The starting design is an 88-residue helical minibinder that sits against strands and loops of its target, primosomal replication protein N from Pseudomonadota.

Target sequence: MPDNRVVLSGQIVALDPLRFTPAGIPALNLTLGHRSKQVEAGMEREVECEVNVMAMGDLAQQTSRCKIGDGLNVQGFLAKKSRNSSHLVLHANRIELTDSYS

Starting design: GEEEKKIVKEIDFFWFDLINADSLEEFKLDLKEFLDFYKKHPAKSKKLRKFYKYVYEQIEKNKGEELKEAIKELSPEQLKALEEIKNL

All structures here are computed, and each statement about binding is a prediction from a modeled interface, not a measurement.

Binder helix 1 spans the site, with Trp15 against target residues Arg19 to Pro22 and Ala27, Phe16 against target Met54 and Met56, and Asp17 in a salt bridge with target Arg83. Helix 2 and the loop before it meet the target loop from Lys81 to His87, while helix 3 lays Phe51 and Tyr54 beside target Pro22. Each candidate carries binder mutations made in the parent, the best design so far, and is compared with it.

## Candidate 1: p.Asp12Glu and p.Phe51Ala

For this variant, the interface is predicted to bind far worse. Binder Asp12 hydrogen-bonds to target Thr21 and the Ala23 backbone, whereas the longer glutamate keeps only the backbone bond. Alanine at 51 gives up the ring's contact with target Pro22 and Ala23. Either loss could loosen the hold on this turn, and the parent stays.

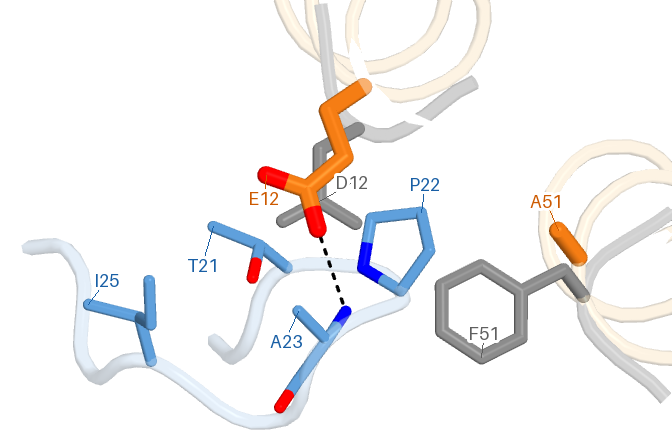
Binder p.Asp12Glu and p.Phe51Ala near target Thr21, Pro22, Ala23 and Ile25, with old side chains gray, new ones orange and target residues blue. These views use one predicted model apiece and draw its polar contacts as dashes; only those that persist from model to model count as bonds in the text.

## Candidate 2: p.Phe16His and p.Tyr54Ala

Predicted binding falls far behind that of the parent. The more polar histidine still meets target Met54 but loses Met56. Alanine at 54 retains target Pro22 but gives up the tyrosine's contact with Thr21 and its hydrogen bond to the Phe20 backbone. The two effects cannot be separated, and neither mutation is kept.

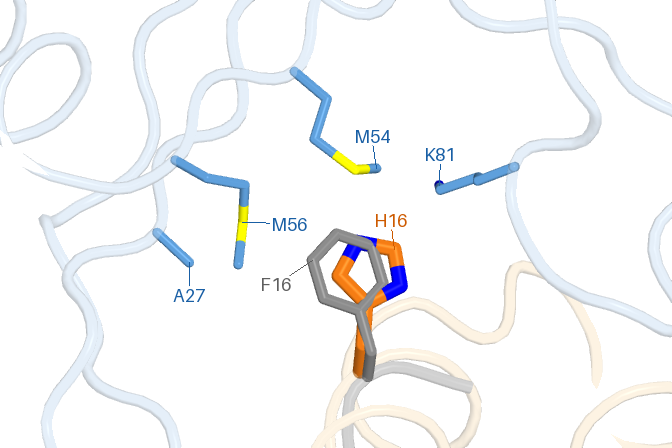
Binder p.Phe16His near target Ala27, Met54, Met56 and Lys81.

## Candidate 3: p.Trp15Tyr

Following this mutation, the binder is expected to hold the target less tightly. Tyrosine keeps contact with target Phe20, Thr21 and Pro22 and adds a hydrogen bond to the Phe20 backbone, but loses Arg19 and Ala27. In this setting the bond apparently does not repay the smaller ring's lost coverage, and the parent stands.

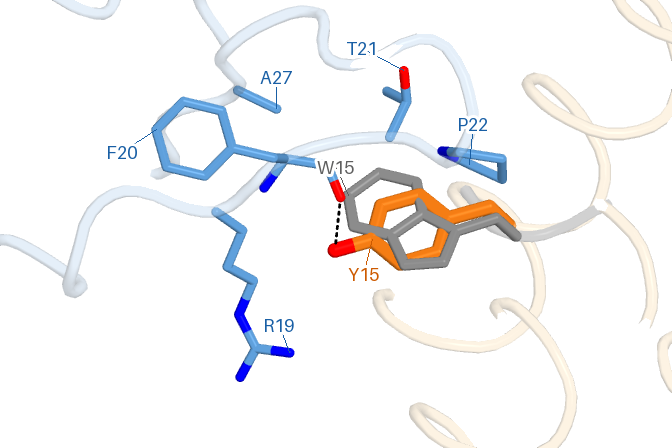
Binder p.Trp15Tyr with target Arg19 to Pro22 and Ala27.

## Candidate 4: p.Trp15Tyr and p.Phe16Leu

The modeled complex binds more tightly than that of the parent. Tyr15 makes the same contacts as in candidate 3, while leucine at 16 keeps target Met56 and exchanges Met54 for Thr21. Binder Asp17 loses its hydrogen bond to the target Arg83 backbone.

Because tyrosine alone is unfavorable, the gain depends on leucine, although leucine is not tested beside tryptophan. A branched hydrophobic side chain may fit between threonine and methionine better than a flat ring. Both mutations enter the parent.

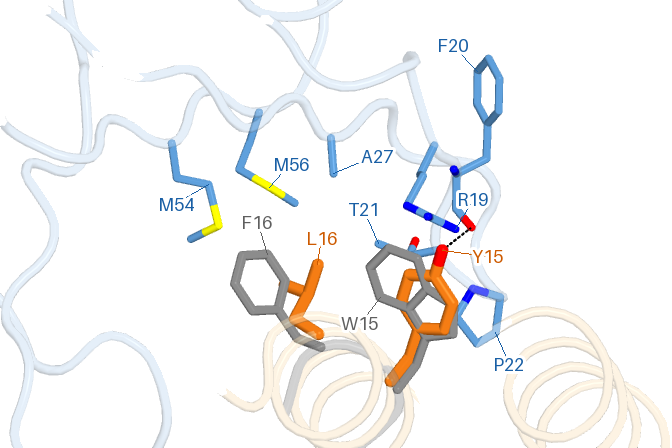
Binder p.Trp15Tyr and p.Phe16Leu with target Arg19 to Pro22, Ala27, Met54 and Met56.

## Candidate 5: p.Glu26Ala

This variant's interface is predicted to bind better. Glutamate lies against target Asn84 and Ser85 without a hydrogen bond or salt bridge, and alanine touches only Asn84. Binder Asp17 regains its backbone bond to target Arg83 and binder Asp30 gains a bond to target Ser82, although binder Asp22 loses its salt bridge with target Lys81. Removing an unpaired charge plausibly lets this loop settle against the binder. The mutation is carried forward.

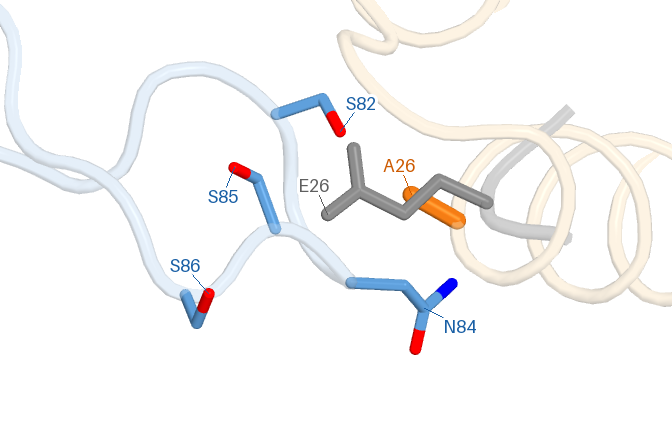
Binder p.Glu26Ala beside target Ser82, Asn84, Ser85 and Ser86.

## Candidate 6: p.Ala26Ile

Computed binding resembles that of the parent. Isoleucine reaches target Ser85 as well as Asn84, while binder Asn20 loses its packing against target Lys81. Since a larger side chain is tolerated, glutamate's drawback is probably its charge rather than its size. Alanine remains.

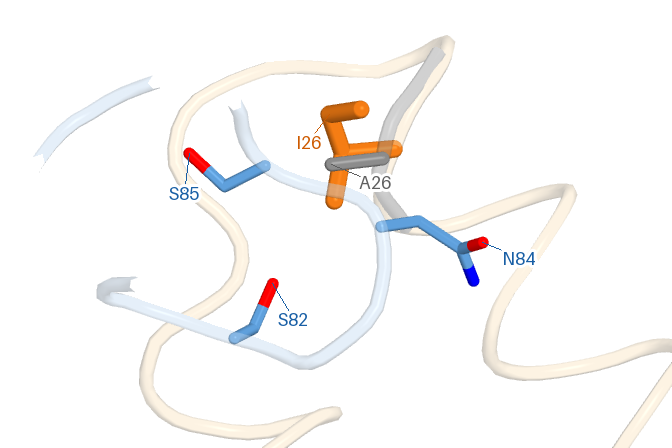
Binder p.Ala26Ile beside target Ser82, Asn84 and Ser85.

## Candidate 7: p.Tyr15Arg and p.Asp22Phe

With these mutations, the binder is expected to bind far less tightly. It cannot be placed reliably on the target, so its new contacts are unknown. In the parent, Tyr15 covers target Phe20 to Pro22, and Asp22 hydrogen-bonds to target Ser85 and His87. Arginine brings positive charge near target Arg19, and phenylalanine cannot make aspartate's bonds. Either could be responsible, and both are discarded.

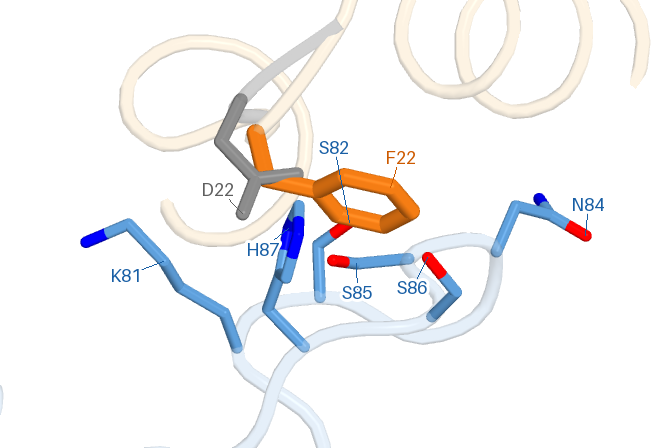
Binder p.Asp22Phe, laid onto the parent's pose, near target Lys81, Ser82 and Asn84 to His87.

## Candidate 8: p.Tyr15Gln

The complex is predicted to be far weaker than the parent's. Glutamine touches only target Pro22, losing Thr21 and Phe20 along with the backbone hydrogen bond. Binder Leu16 picks up target Met54, but binder Asn20 loses its bond to target Asn29. This single mutation suggests that a flexible polar side chain cannot replace the broad face of a ring here. Tyrosine stays.

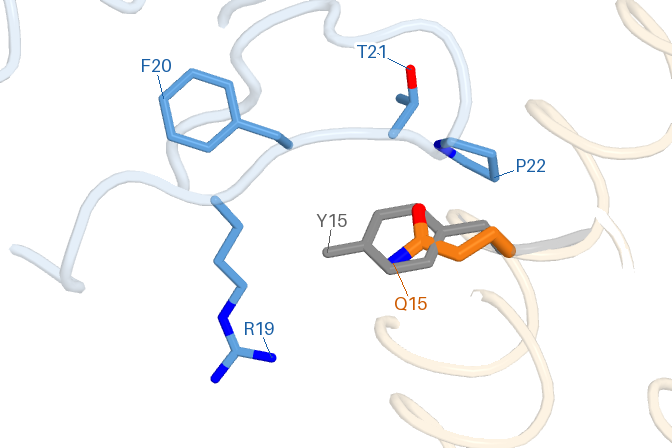
Binder p.Tyr15Gln with target Arg19, Phe20, Thr21 and Pro22.

## Candidate 9: p.Glu33Arg

For the arginine variant, the modeled interface binds worse. Glutamate forms a salt bridge with target Arg83 and a hydrogen bond to Asn84, whereas arginine merely rests against Arg83. Binder Phe14 and Asp17 also stop packing against that residue. Like charges probably push the target side chain out of position, and the parent keeps Glu33.

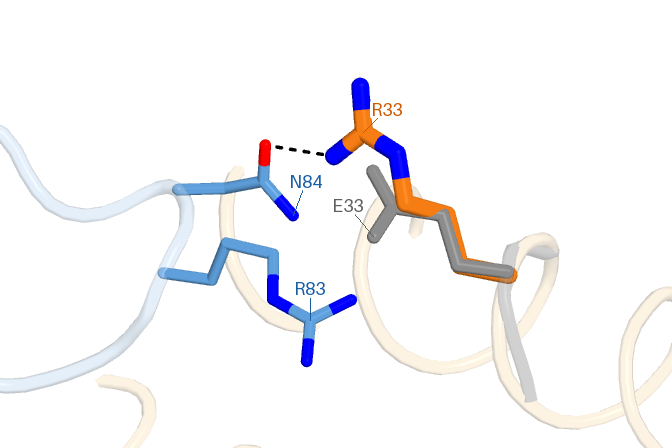
Binder p.Glu33Arg facing target Arg83 and Asn84.

## Candidate 10: p.Asp22Asn and p.Phe51Val

Predicted binding trails that of the parent by a wide margin. Asparagine preserves aspartate's contacts with target Lys81, Ser85 and His87, though not its charge. Valine keeps target Pro22 but loses Ala23, and binder Tyr54 slips off target Thr21. The contacts point toward position 51, as they may in candidate 1, but neither candidate isolates it. The parent is unchanged.

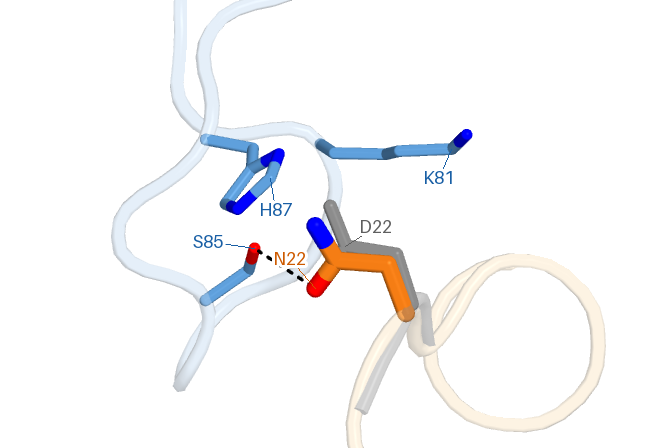
Binder p.Asp22Asn with target Lys81, Ser85 and His87.

## Candidate 11: p.Phe14Leu and p.Asn20Leu

After these mutations, the binder is expected to bind less tightly. Leu14 only grazes target Arg83, against which the phenylalanine ring rests. Leu20 trades asparagine's hydrogen bond to target Asn29 and packing against Lys81 for glancing contacts, and binder Asp30 loses its bond to target Ser82. Leucine seems to replace specific interactions with loose ones at both sites, and neither mutation is adopted.

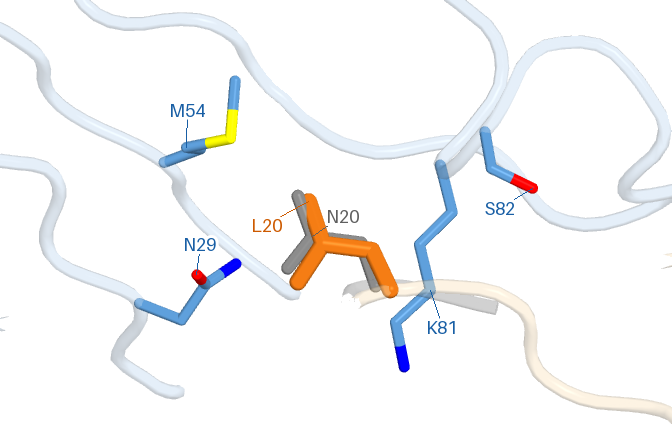
Binder p.Asn20Leu among target Asn29, Met54, Lys81 and Ser82.

## Candidate 12: p.Tyr15Phe and p.Asp30Glu

The modeled complex binds about as tightly as the parent's. Phenylalanine still covers target Phe20 to Pro22, without the backbone hydrogen bond. Glutamate keeps the bonds to target Ser82 and Asn84, and adds packing and backbone bonds at Arg83 and Asn84. Both mutations may be neutral, or a loss may cancel a gain. The parent is retained.

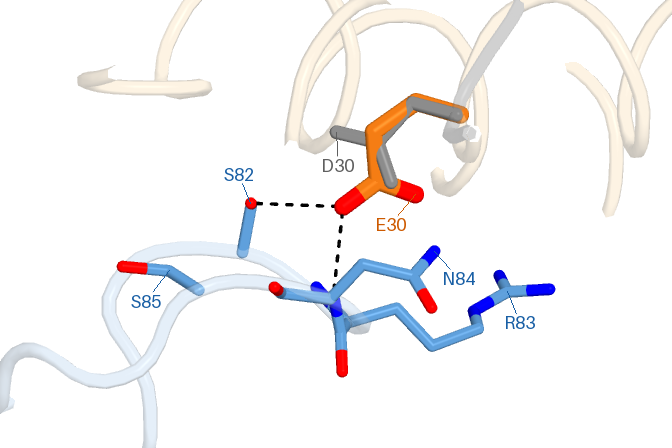
Binder p.Asp30Glu beside target Ser82, Arg83, Asn84 and Ser85.

## Candidate 13: p.Phe13Asp and p.Asn62Glu

For this pair, the interface is predicted to bind better. Asn62 in the parent only brushes target Arg19, whereas glutamate lies against it and forms a salt bridge. Position 13 stays at the fringe of target Arg83, and binder Asn20 gains a backbone hydrogen bond with target Lys81. The salt bridge is the most evident explanation, but the added negative charge at 13 may also help. Both mutations join the parent.

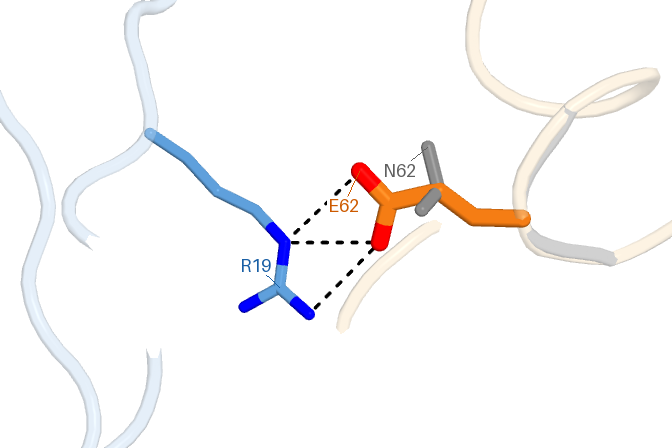
Binder p.Asn62Glu facing target Arg19.

## Candidate 14: p.Tyr15Phe and p.Ala26Val

Computed binding is similar to that of the parent. Phenylalanine again keeps the ring contacts without the bond to target Phe20. Valine touches target Ser85 as well as Asn84, and binder Asn20 loses its backbone bond with target Lys81. Together with candidates 8 and 12, this suggests that the ring at 15 matters more than its hydroxyl. Neither mutation is taken up.

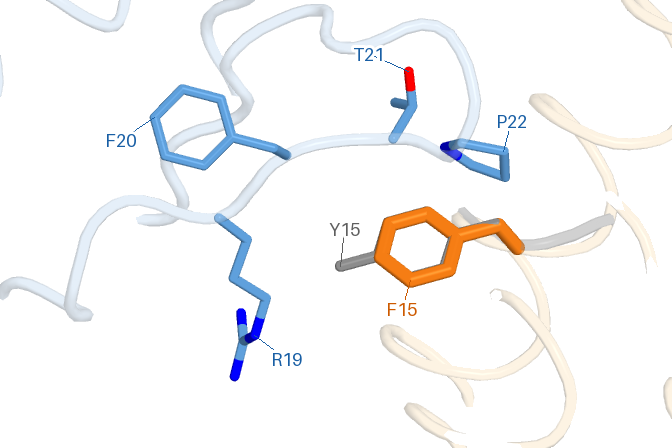
Binder p.Tyr15Phe with target Arg19, Phe20, Thr21 and Pro22.

## Candidate 15: p.Val55Thr

Following this mutation, the binder is expected to bind about as tightly as the parent. Valine and threonine have similar shapes, and each makes only marginal contact with target Pro22, which probably explains why the added hydroxyl matters little. Valine remains.

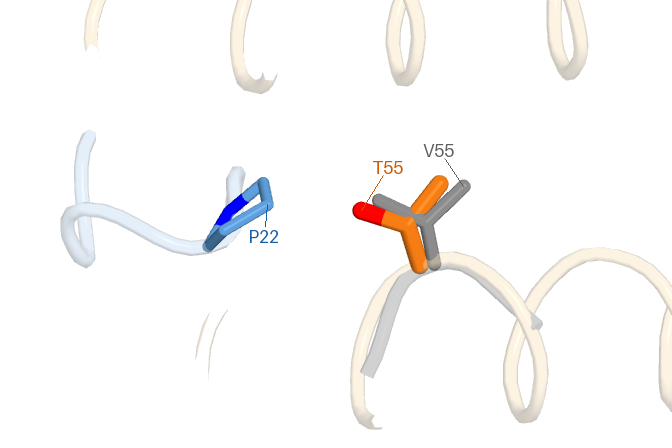
Binder p.Val55Thr near target Pro22.

## Candidate 16: p.Ile11Thr and p.Leu29Tyr

The complex is predicted to bind far less tightly than the parent's. The mutated positions keep their contacts, 11 faintly with target Pro22 and 29 with target Asn84. However, binder Glu33 loses its salt bridge with target Arg83 and its bond to Asn84, and binder Asn20 loses its backbone bond with target Lys81. The bulky tyrosine may displace the loop, or threonine may disturb the binder's own packing. Neither is kept.

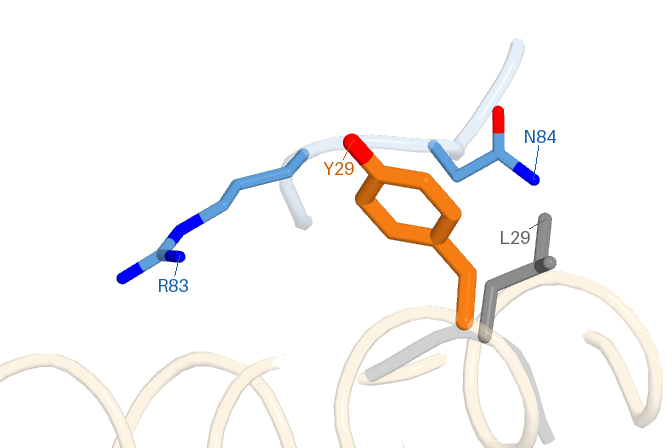
Binder p.Leu29Tyr beside target Arg83 and Asn84.

## The resulting design

The best design is candidate 13, which carries p.Phe13Asp, p.Trp15Tyr, p.Phe16Leu, p.Glu26Ala and p.Asn62Glu. It is predicted to bind far better than the starting design, and its interface is modeled with confidence.

Final sequence: GEEEKKIVKEIDDFYLDLINADSLEAFKLDLKEFLDFYKKHPAKSKKLRKFYKYVYEQIEKEKGEELKEAIKELSPEQLKALEEIKNL

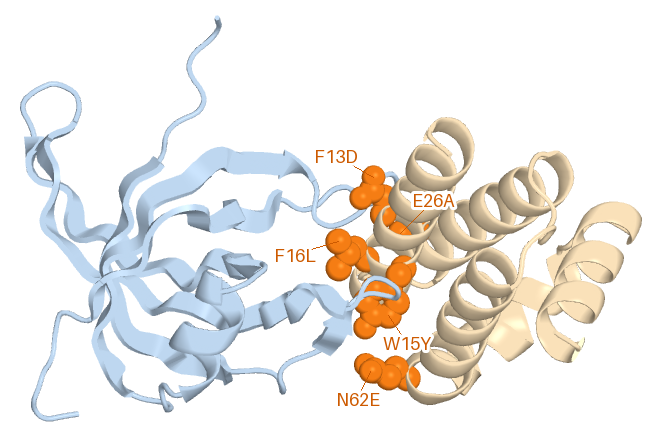
The whole final complex, with the target pale blue, the binder pale orange and side chains that differ from the start as orange spheres.

The predictions favor aromatic cover over target Phe20 to Ala23. Binder position 15 suits tyrosine, or apparently phenylalanine, with Leu16 beside it against target Thr21 and Met56. Phe51, Tyr54 and the short, hydrogen-bonding Asp12 complete this patch, although they are only tested in paired mutations.

Around the patch, the predictions favor acids facing the target's arginines: Glu62 at Arg19, and Asp17 and Glu33, with the Phe14 ring, at Arg83. Binder Asn20 supplies a polar partner for target Asn29, as Asp22 and Asp30 do for the loop from Lys81 to His87. Position 26 prefers an uncharged side chain, for which alanine suffices, and position 55 tolerates threonine.

The models disfavor glutamine at 15, glutamate at 26 and positive charge at 33. Less certainly, they argue against shrinking the rings at 51 and 54, making 20 or 22 hydrophobic, and enlarging Leu29.